Engineer: What surface does the binder cover, and what are the sequences?

Analyst: It covers the opening strands of a DUF4440 domain-containing protein from Ancylostoma ceylanicum, plus a neighbouring helical patch. The structures and outcomes here are all predicted, and none is measured.

Target: MTFQVRICQHNSGNTCRSWSIDFSAPHHGTRSPHKRKGTTALYSADMCSSEEARSTLKPIFDKYCKAIDEQQWNKDSILRAKLKELYPSFQAASFYDADAVLIQTGKKCVYGREAIKQELEKIENLMGKTTTKVSGEDYQMTTEFIILNVNFDTSTDKMGVVKGKTTQIWRKRNDTYLIYHEEFSFT

Starting binder, a 91-residue minibinder: MIVDVTFEAGAPLREVVEQALAAAAREIAKSGDFEPDEELRREVRSIVLQLARGYRRYFGSDAELSQEEIDKFVDNTMEVLEAAEKEREAQ

The predicted pose of the binder on its target:
Amino acid sequence: MTFQVRICQHNSGNTCRSWSIDFSAPHHGTRSPHKRKGTTALYSADMCSSEEARSTLKPIFDKYCKAIDEQQWNKDSILRAKLKELYPSFQAASFYDADAVLIQTGKKCVYGREAIKQELEKIENLMGKTTTKVSGEDYQMTTEFIILNVNFDTSTDKMGVVKGKTTQIWRKRNDTYLIYHEEFSFT
Amino acid sequence: MIVDVTFEAGAPLREVVEQALAAAAREIAKSGDFEPDEELRREVRSIVLQLARGYRRYFGSDAELSQEEIDKFVDNTMEVLEAAEKEREAQ
């Protein structure tokens, strides 16, 4: 379930700018679109409720994928560098839990958000600009976790096409999910 | 100019402010129609305050930004816009 924030600039001859901000539902449903503040935490869907897991995680996973690709697309722009520096939500590492583990199967294990940030930066330098397609998404849900298995197919500037699989375990944190464990391998 | 950002229900206030400001800064920079002066700084501050007020109204929330948080959001946004101007002038 989502909401939209609209920021409008109103020009009056370019010397008297004003701004208005509007919160709304994306499909024009307005007012109080979310009444359920719920006491639903303890009876979260069983692991076999893949449809609920998908609807919950897919929007967040898509933002993560975009952050991975955007981090690598715009790396040589002063604007992009500043946005990444000053707005942490633009960094792919911000999607990882503080205690997260990133594993390349049979090769290395990286613990913690800062170390993961450095690892993602190393990968960015090796691959250059990337465009990632995902397929075969499989979602499983528990009370506190969503488990995602997915295939990736990444076009890179420096390494050609890189394909593989990843398992991500996303952990519920307040109002969102963060990656607590990721293990990937190249094929 | 119109900037739209979509959020998941339950997104915290500071995340909403951060993402919306980043999107607005990007579009302002892309337009090229700006000067990173005190007038623009006041406009950015107005956006921050309206985002916080709008969030509270929409969710019926008590969430607030401290004066220090507001100042930091404004400062960061102005730094982005100053960097964008510098990049444009170097072109």

Engineer: What does binder Gln50Phe with Asn76Ser do?

Analyst: Gln50 hydrogen-bonds to the target's Trp19 backbone and touches Ile21; Asn76 meets target Leu86. The modelled interaction gets weaker, with no reliable placement. Phenylalanine cannot make that hydrogen bond, which may contribute.

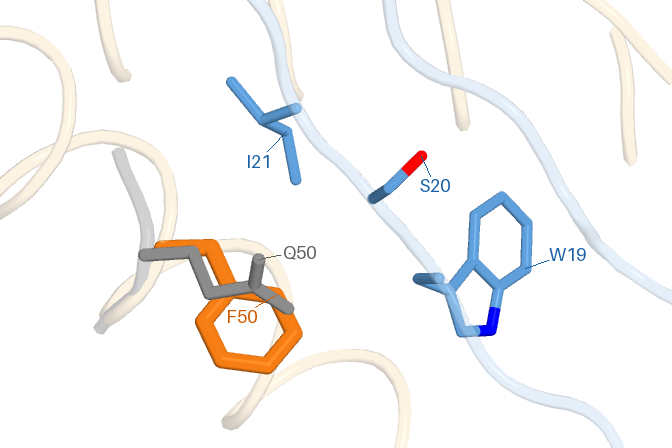
Gln50Phe near target Trp19 and Ile21, with the old side chain gray, the new orange and target residues blue. Throughout, dashed lines are the polar contacts of just the one model drawn; the text goes by what most predictions agree on, which may be fewer bonds.

Engineer: And Glu18Phe, Gly54Met and Val80Trp?

Analyst: Glu18 hydrogen-bonds to target Ser89 and touches Tyr87, Gly54 grazes target Phe23, and Val80 sits against target Lys82, Leu83 and Tyr87. This candidate is less likely to bind, by the model. Its position is uncertain; three larger side chains may crowd the interface.

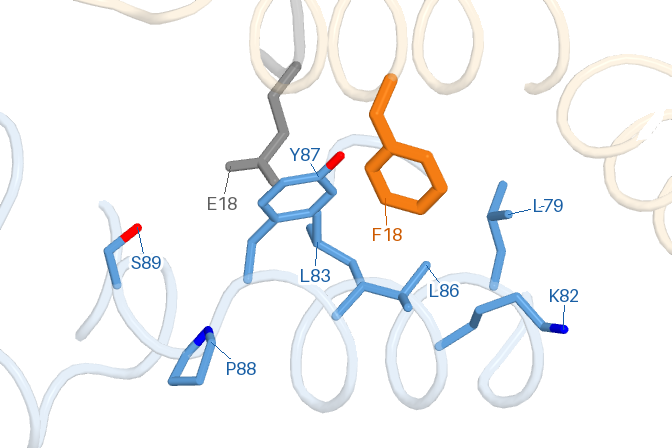
Glu18Phe beside target Tyr87 and Ser89.

Engineer: What about Glu18Asp, Ala20Phe and Glu39Tyr?

Analyst: Glu18 holds target Ser89, while Ala20 and Glu39 only brush target Ile7 and Thr15. Predicted binding weakens, and no clear arrangement emerges. Aspartate keeps the charge but may fall short of the serine.

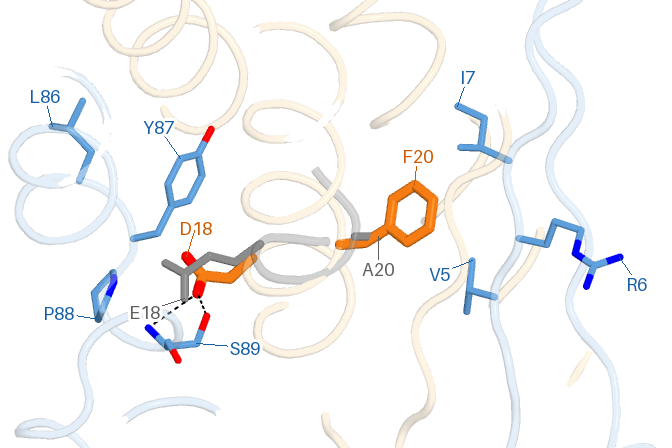
Glu18Asp and Ala20Phe near target Ser89 and Ile7.

Engineer: How do Phe34Trp, Glu43Tyr and Ile47Trp fare?

Analyst: Phe34 skims target Arg17, Glu43 forms a salt bridge with it and hydrogen-bonds to target Trp19, and Ile47 leans on that tryptophan. The model makes binding less likely and cannot place the binder confidently. Trading a charge pair for aromatic bulk may be responsible.

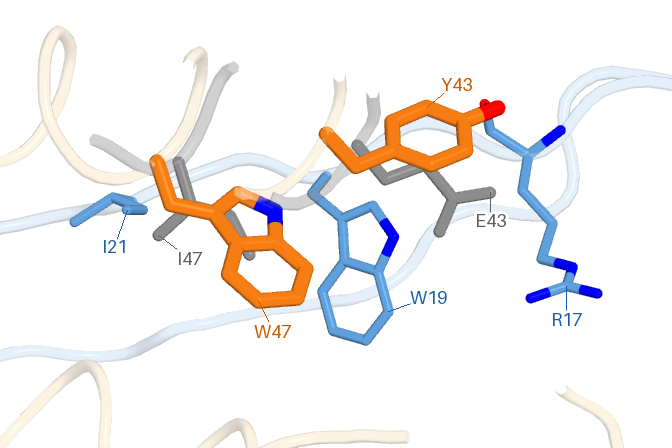
Glu43Tyr and Ile47Trp by target Arg17 and Trp19.

Engineer: Ala29Ser with Thr77Ile?

Analyst: Ala29 touches target Leu79, and Thr77 hydrogen-bonds to target Tyr87 through both backbone and side chain. The modelled interaction gets weaker, without a settled complex. Losing the threonine hydroxyl is one possible cause.

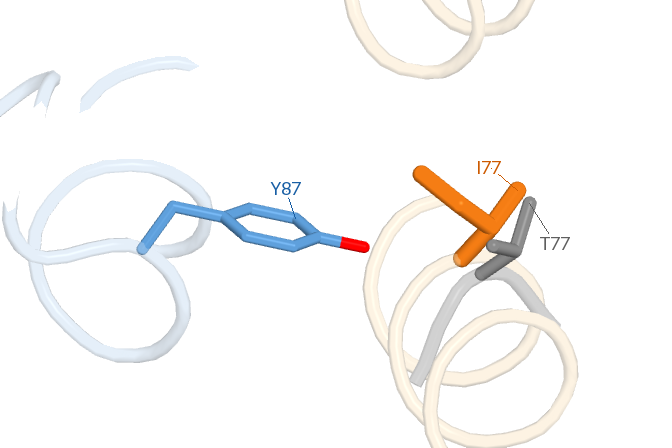
Thr77Ile beside target Tyr87.

Engineer: What happens with Val3Ala, Glu8Arg and Ala24Ile?

Analyst: Val3 pairs its backbone with target Ile7, which Ala24 just reaches; Glu8 grazes the target's first three residues and Pro59. This candidate is far more likely to bind, by the model, and becomes the best design so far, with all three mutations carried forward. Ala3 keeps the pairing. Arg8 lies against target Thr56, Ile60 and Thr176 and hydrogen-bonds to the Asp175 backbone, while Ile24 meets target Ile7 and Trp19. Longer side chains seem to use vacant surface, though no single mutation can take the credit.

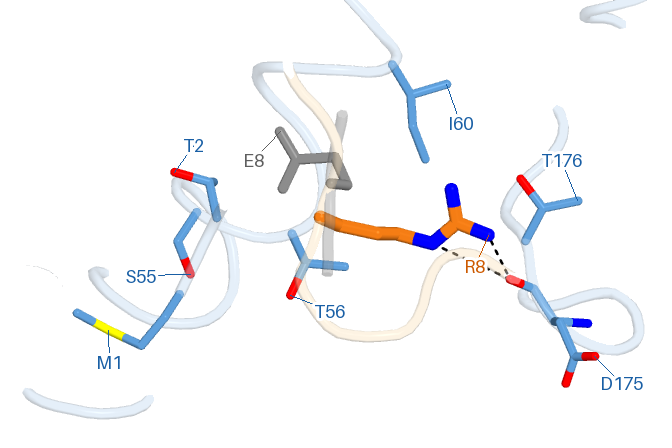
Glu8Arg among target Thr56, Ile60, Asp175 and Thr176.

Engineer: From there, what of Tyr58Ser and Ala83Glu?

Analyst: Tyr58 rests on target Phe3, Phe23 and Ser24, and Ala83 on target Ile78 and Lys82. Predicted binding falls sharply, leaving no dependable placement. Serine probably cannot cover that aromatic patch, though the added charge could also matter.

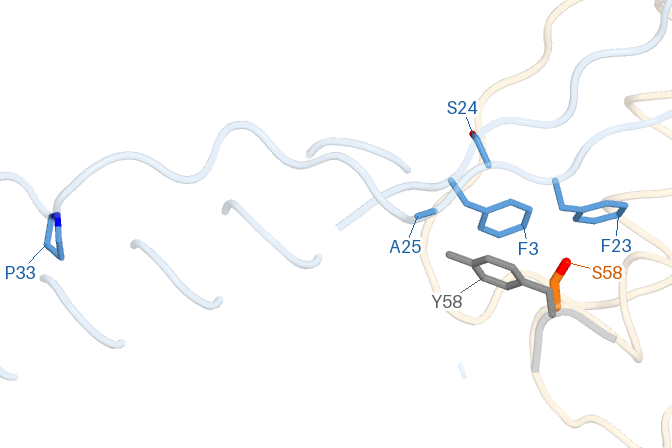
Tyr58Ser near target Phe3, Phe23 and Ser24.

Engineer: And Ala22Gly with Val80Ile?

Analyst: Ala22 touches target Tyr87 and Phe90; Val80 touches target Lys82, Leu83 and Tyr87. The modelled interaction gets stronger, so both join the best design so far. Gly22 makes only faint contact, while Ile80 keeps valine's partners and adds target Leu86. One extra carbon may fill this hydrophobic patch better, perhaps with glycine making room.

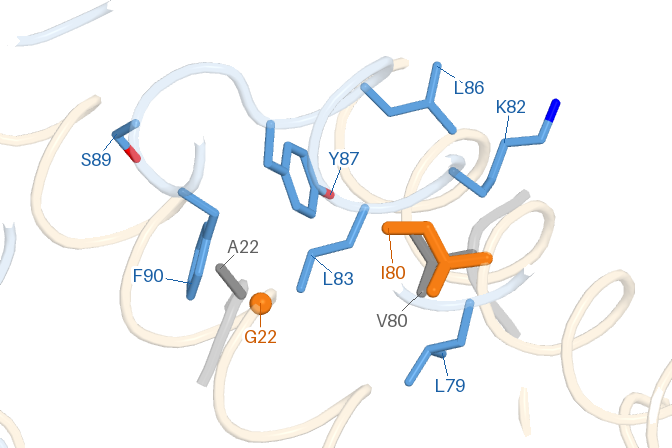
Val80Ile and Ala22Gly around target Leu83, Leu86, Tyr87 and Phe90.

Engineer: What do Phe7Tyr and Ile47Val do?

Analyst: Phe7 pairs its backbone with target Phe3 and nestles against Phe3, Val5 and Lys63; Ile47 touches target Trp19. Binding becomes less likely, by the model. Val47 still reaches the tryptophan, and Tyr7 loses only the lysine contact. The site may prefer an unsubstituted ring.

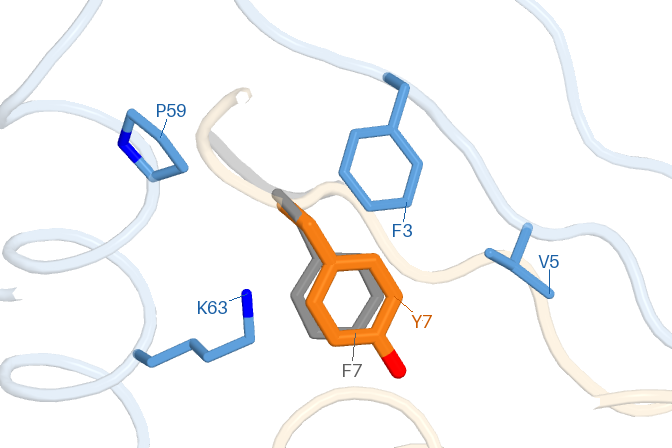
Phe7Tyr among target Phe3, Val5 and Lys63.

Engineer: Phe7Leu with Glu18Lys?

Analyst: Phe7 occupies that same site, and Glu18 bonds to target Ser89. The modelled interaction gets much weaker, with no trustworthy arrangement. Either removing the ring or replacing a hydrogen-bond acceptor with a positive charge could explain it.

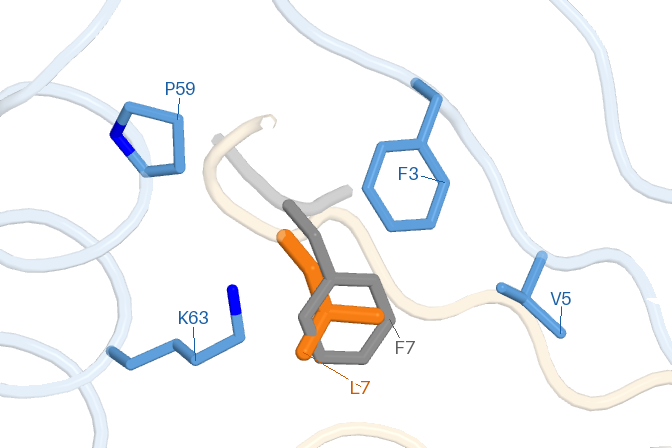
Phe7Leu laid onto the earlier pose, near target Phe3, Val5 and Lys63.

Engineer: How about Ala29Pro, Glu43Gln and Glu87Lys?

Analyst: Ala29 now only skims target Leu79, Glu43 pairs with target Arg17, and Glu87 hydrogen-bonds to target Ser77 and the Ile78 and Leu79 backbone. By the model, this candidate is far less likely to bind. Pro29 has no consistent partner and may distort its helix. Gln43 still bonds to target Trp19 but loses the salt bridge. Lys87 pairs with target Asp76, apparently a poor substitute, since lysine cannot accept hydrogen bonds from the backbone.

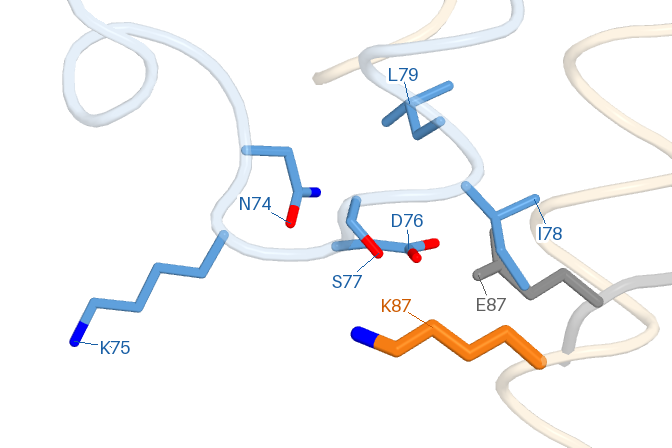
Glu87Lys beside target Asp76, Ser77, Ile78 and Leu79.

Engineer: And Met1Phe, Phe7Val and Ala29Ser?

Analyst: Met1 now lies on target Arg6 and Cys8, Phe7 on target Phe3, Val5 and Lys63, and Ala29 near target Leu79. Predicted binding is much weaker. Phe1 and Ser29 keep their partners, but Val7 retains only target Phe3, and binder Arg8 loses its bond to target Asp175. Valine probably underfills the site.

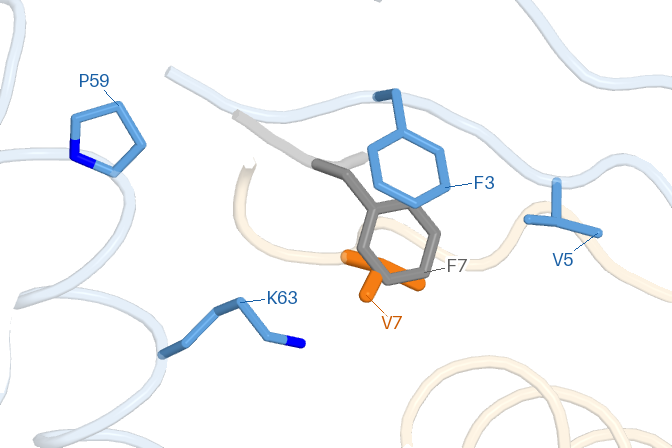
Phe7Val near target Phe3, Val5 and Lys63.

Engineer: What about Pro12Arg and Gln19Ile?

Analyst: Pro12 touches target Asp175; Gln19 hydrogen-bonds to target Ser89 and meets Lys63 and Phe90. The model finds binding far less likely and the placement doubtful. Isoleucine lacks glutamine's bonding groups, and losing proline may loosen the binder's loop.

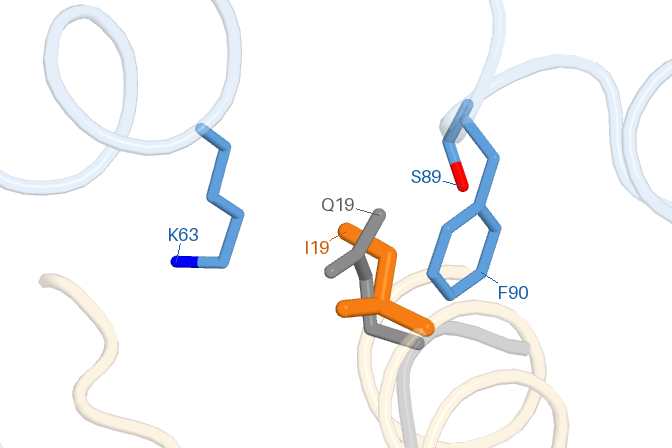
Gln19Ile laid onto the earlier pose, by target Lys63, Ser89 and Phe90.

Engineer: Asp4Glu with Phe59Leu?

Analyst: Asp4 forms a salt bridge with target Arg6, and Phe59 touches target Phe3. The modelled interaction gets stronger, and both mutations enter the best design so far. Glu4 keeps the bridge and also lies along target Gln4 and Arg6, while Leu59 keeps its partner. Glutamate's extra length may help, although some contacts elsewhere disappear.

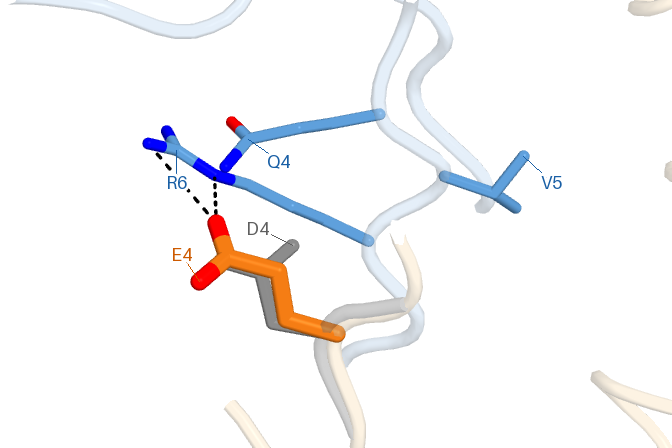
Asp4Glu beside target Gln4 and Arg6.

Engineer: What comes of Glu18Gln and Glu87Lys?

Analyst: Glu18 bonds to target Ser89, and Glu87 to the target's Ile78 and Leu79 backbone. Binding is far less likely, by the model, and no firm placement remains. Both carboxylates may matter, though neither is changed alone.

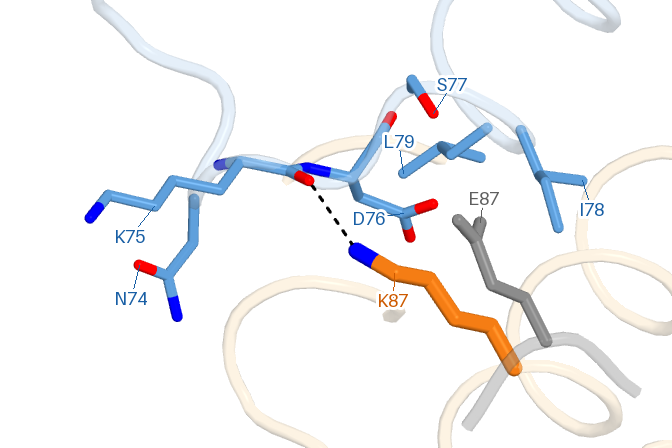
Glu87Lys near target Ile78 and Leu79.

Engineer: And Ile2Thr with Thr6Glu?

Analyst: Ile2 now pairs its backbone with target Ile7 and touches Trp19; Thr6 touches target Gln4, and its backbone bonds to target Lys63. The modelled interaction gets much weaker. The binder shifts, with Thr2 against target Arg6 and Cys8, and Glu6 hydrogen-bonding to target Thr2. Losing a hydrophobic anchor may let the strand slip.

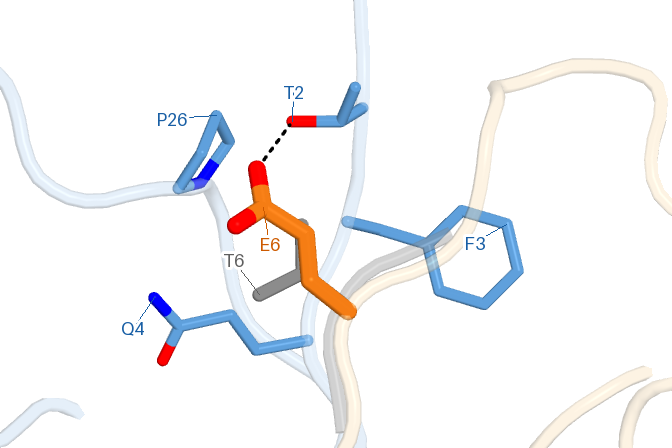
Thr6Glu near target Thr2 and Gln4, with the old binder laid onto the new pose.

Engineer: How do Ala9Leu and Leu59Met fare?

Analyst: Ala9 pairs its backbone with target Met1, and Leu59 touches target Phe3. Predicted binding weakens. Both replacements keep those contacts, and although binder Arg26 leaves target Phe90, the contacts offer no clear explanation.

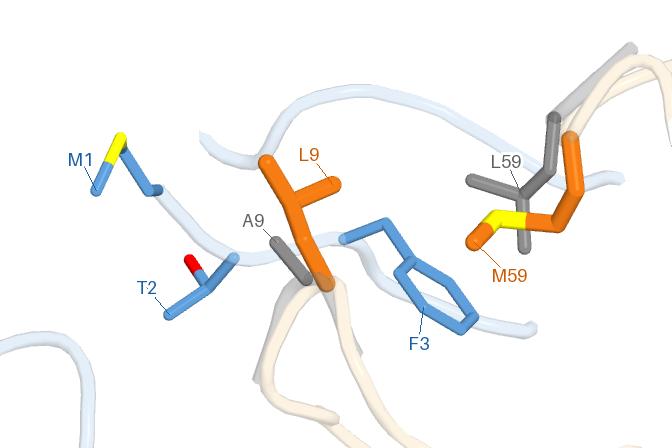
Ala9Leu and Leu59Met by target Met1 and Phe3.

Engineer: What about Gly22Trp, Tyr55Phe and Tyr58Asn?

Analyst: Gly22 brushes target Leu83, Tyr87 and Phe90. Both tyrosines touch target Phe23, and Tyr58 also meets target Phe3 and Ser24 and bonds to the Ala25 backbone. This candidate is far less likely to bind, by the model, with no convincing placement. Tryptophan may not fit, and asparagine probably leaves the aromatic patch uncovered.

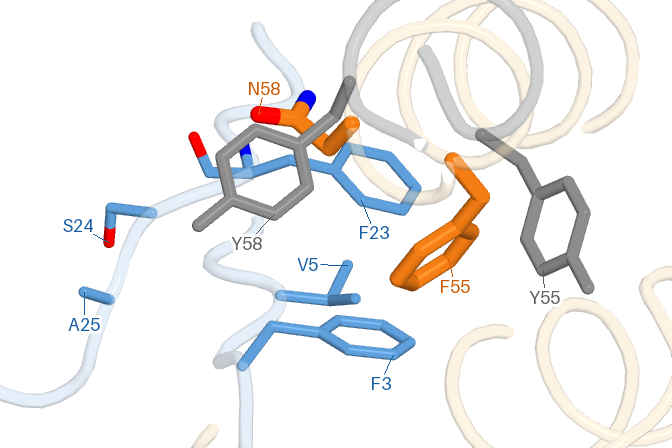
Tyr58Asn and Tyr55Phe laid onto the earlier pose, near target Phe3, Phe23 and Ala25.

Engineer: Which design is best overall?

Analyst: The one carrying Val3Ala, Asp4Glu, Glu8Arg, Ala22Gly, Ala24Ile, Phe59Leu and Val80Ile. By the model, it is far more likely to bind than the start, and its interface is confidently predicted.

Its sequence: MIAEVTFRAGAPLREVVEQALGAIAREIAKSGDFEPDEELRREVRSIVLQLARGYRRYLGSDAELSQEEIDKFVDNTMEILEAAEKEREAQ

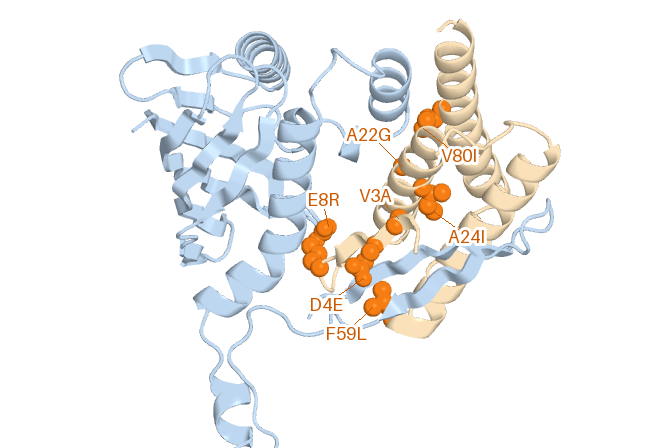
The whole final complex, with the target pale blue, the binder pale orange and side chains that differ from the start as orange spheres.

Engineer: So what does this target want from a binder?

Analyst: Mutations come in groups, so individual preferences are inferences. The predictions favor a strand paired with the target's first strand, with binder Ile2 and Phe7 as hydrophobic anchors, Glu4 facing target Arg6, and Arg8 reaching target Asp175. They favor binder Ile24 and Ile47 against target Trp19, Tyr58 and Leu59 against target Phe3, and Ile80 with a small residue at 22 against the helical patch.

Polar anchors complete the interface: binder Glu18 and Gln19 for target Ser89, Glu43 for target Arg17, Gln50 for the target's Trp19 backbone, Thr77 for target Tyr87, and Glu87 for the target's Ile78 and Leu79 backbone. The predictions disfavor shrinking binder Phe7 or Tyr58, removing or reversing those charges, and forcing large rings into occupied sites.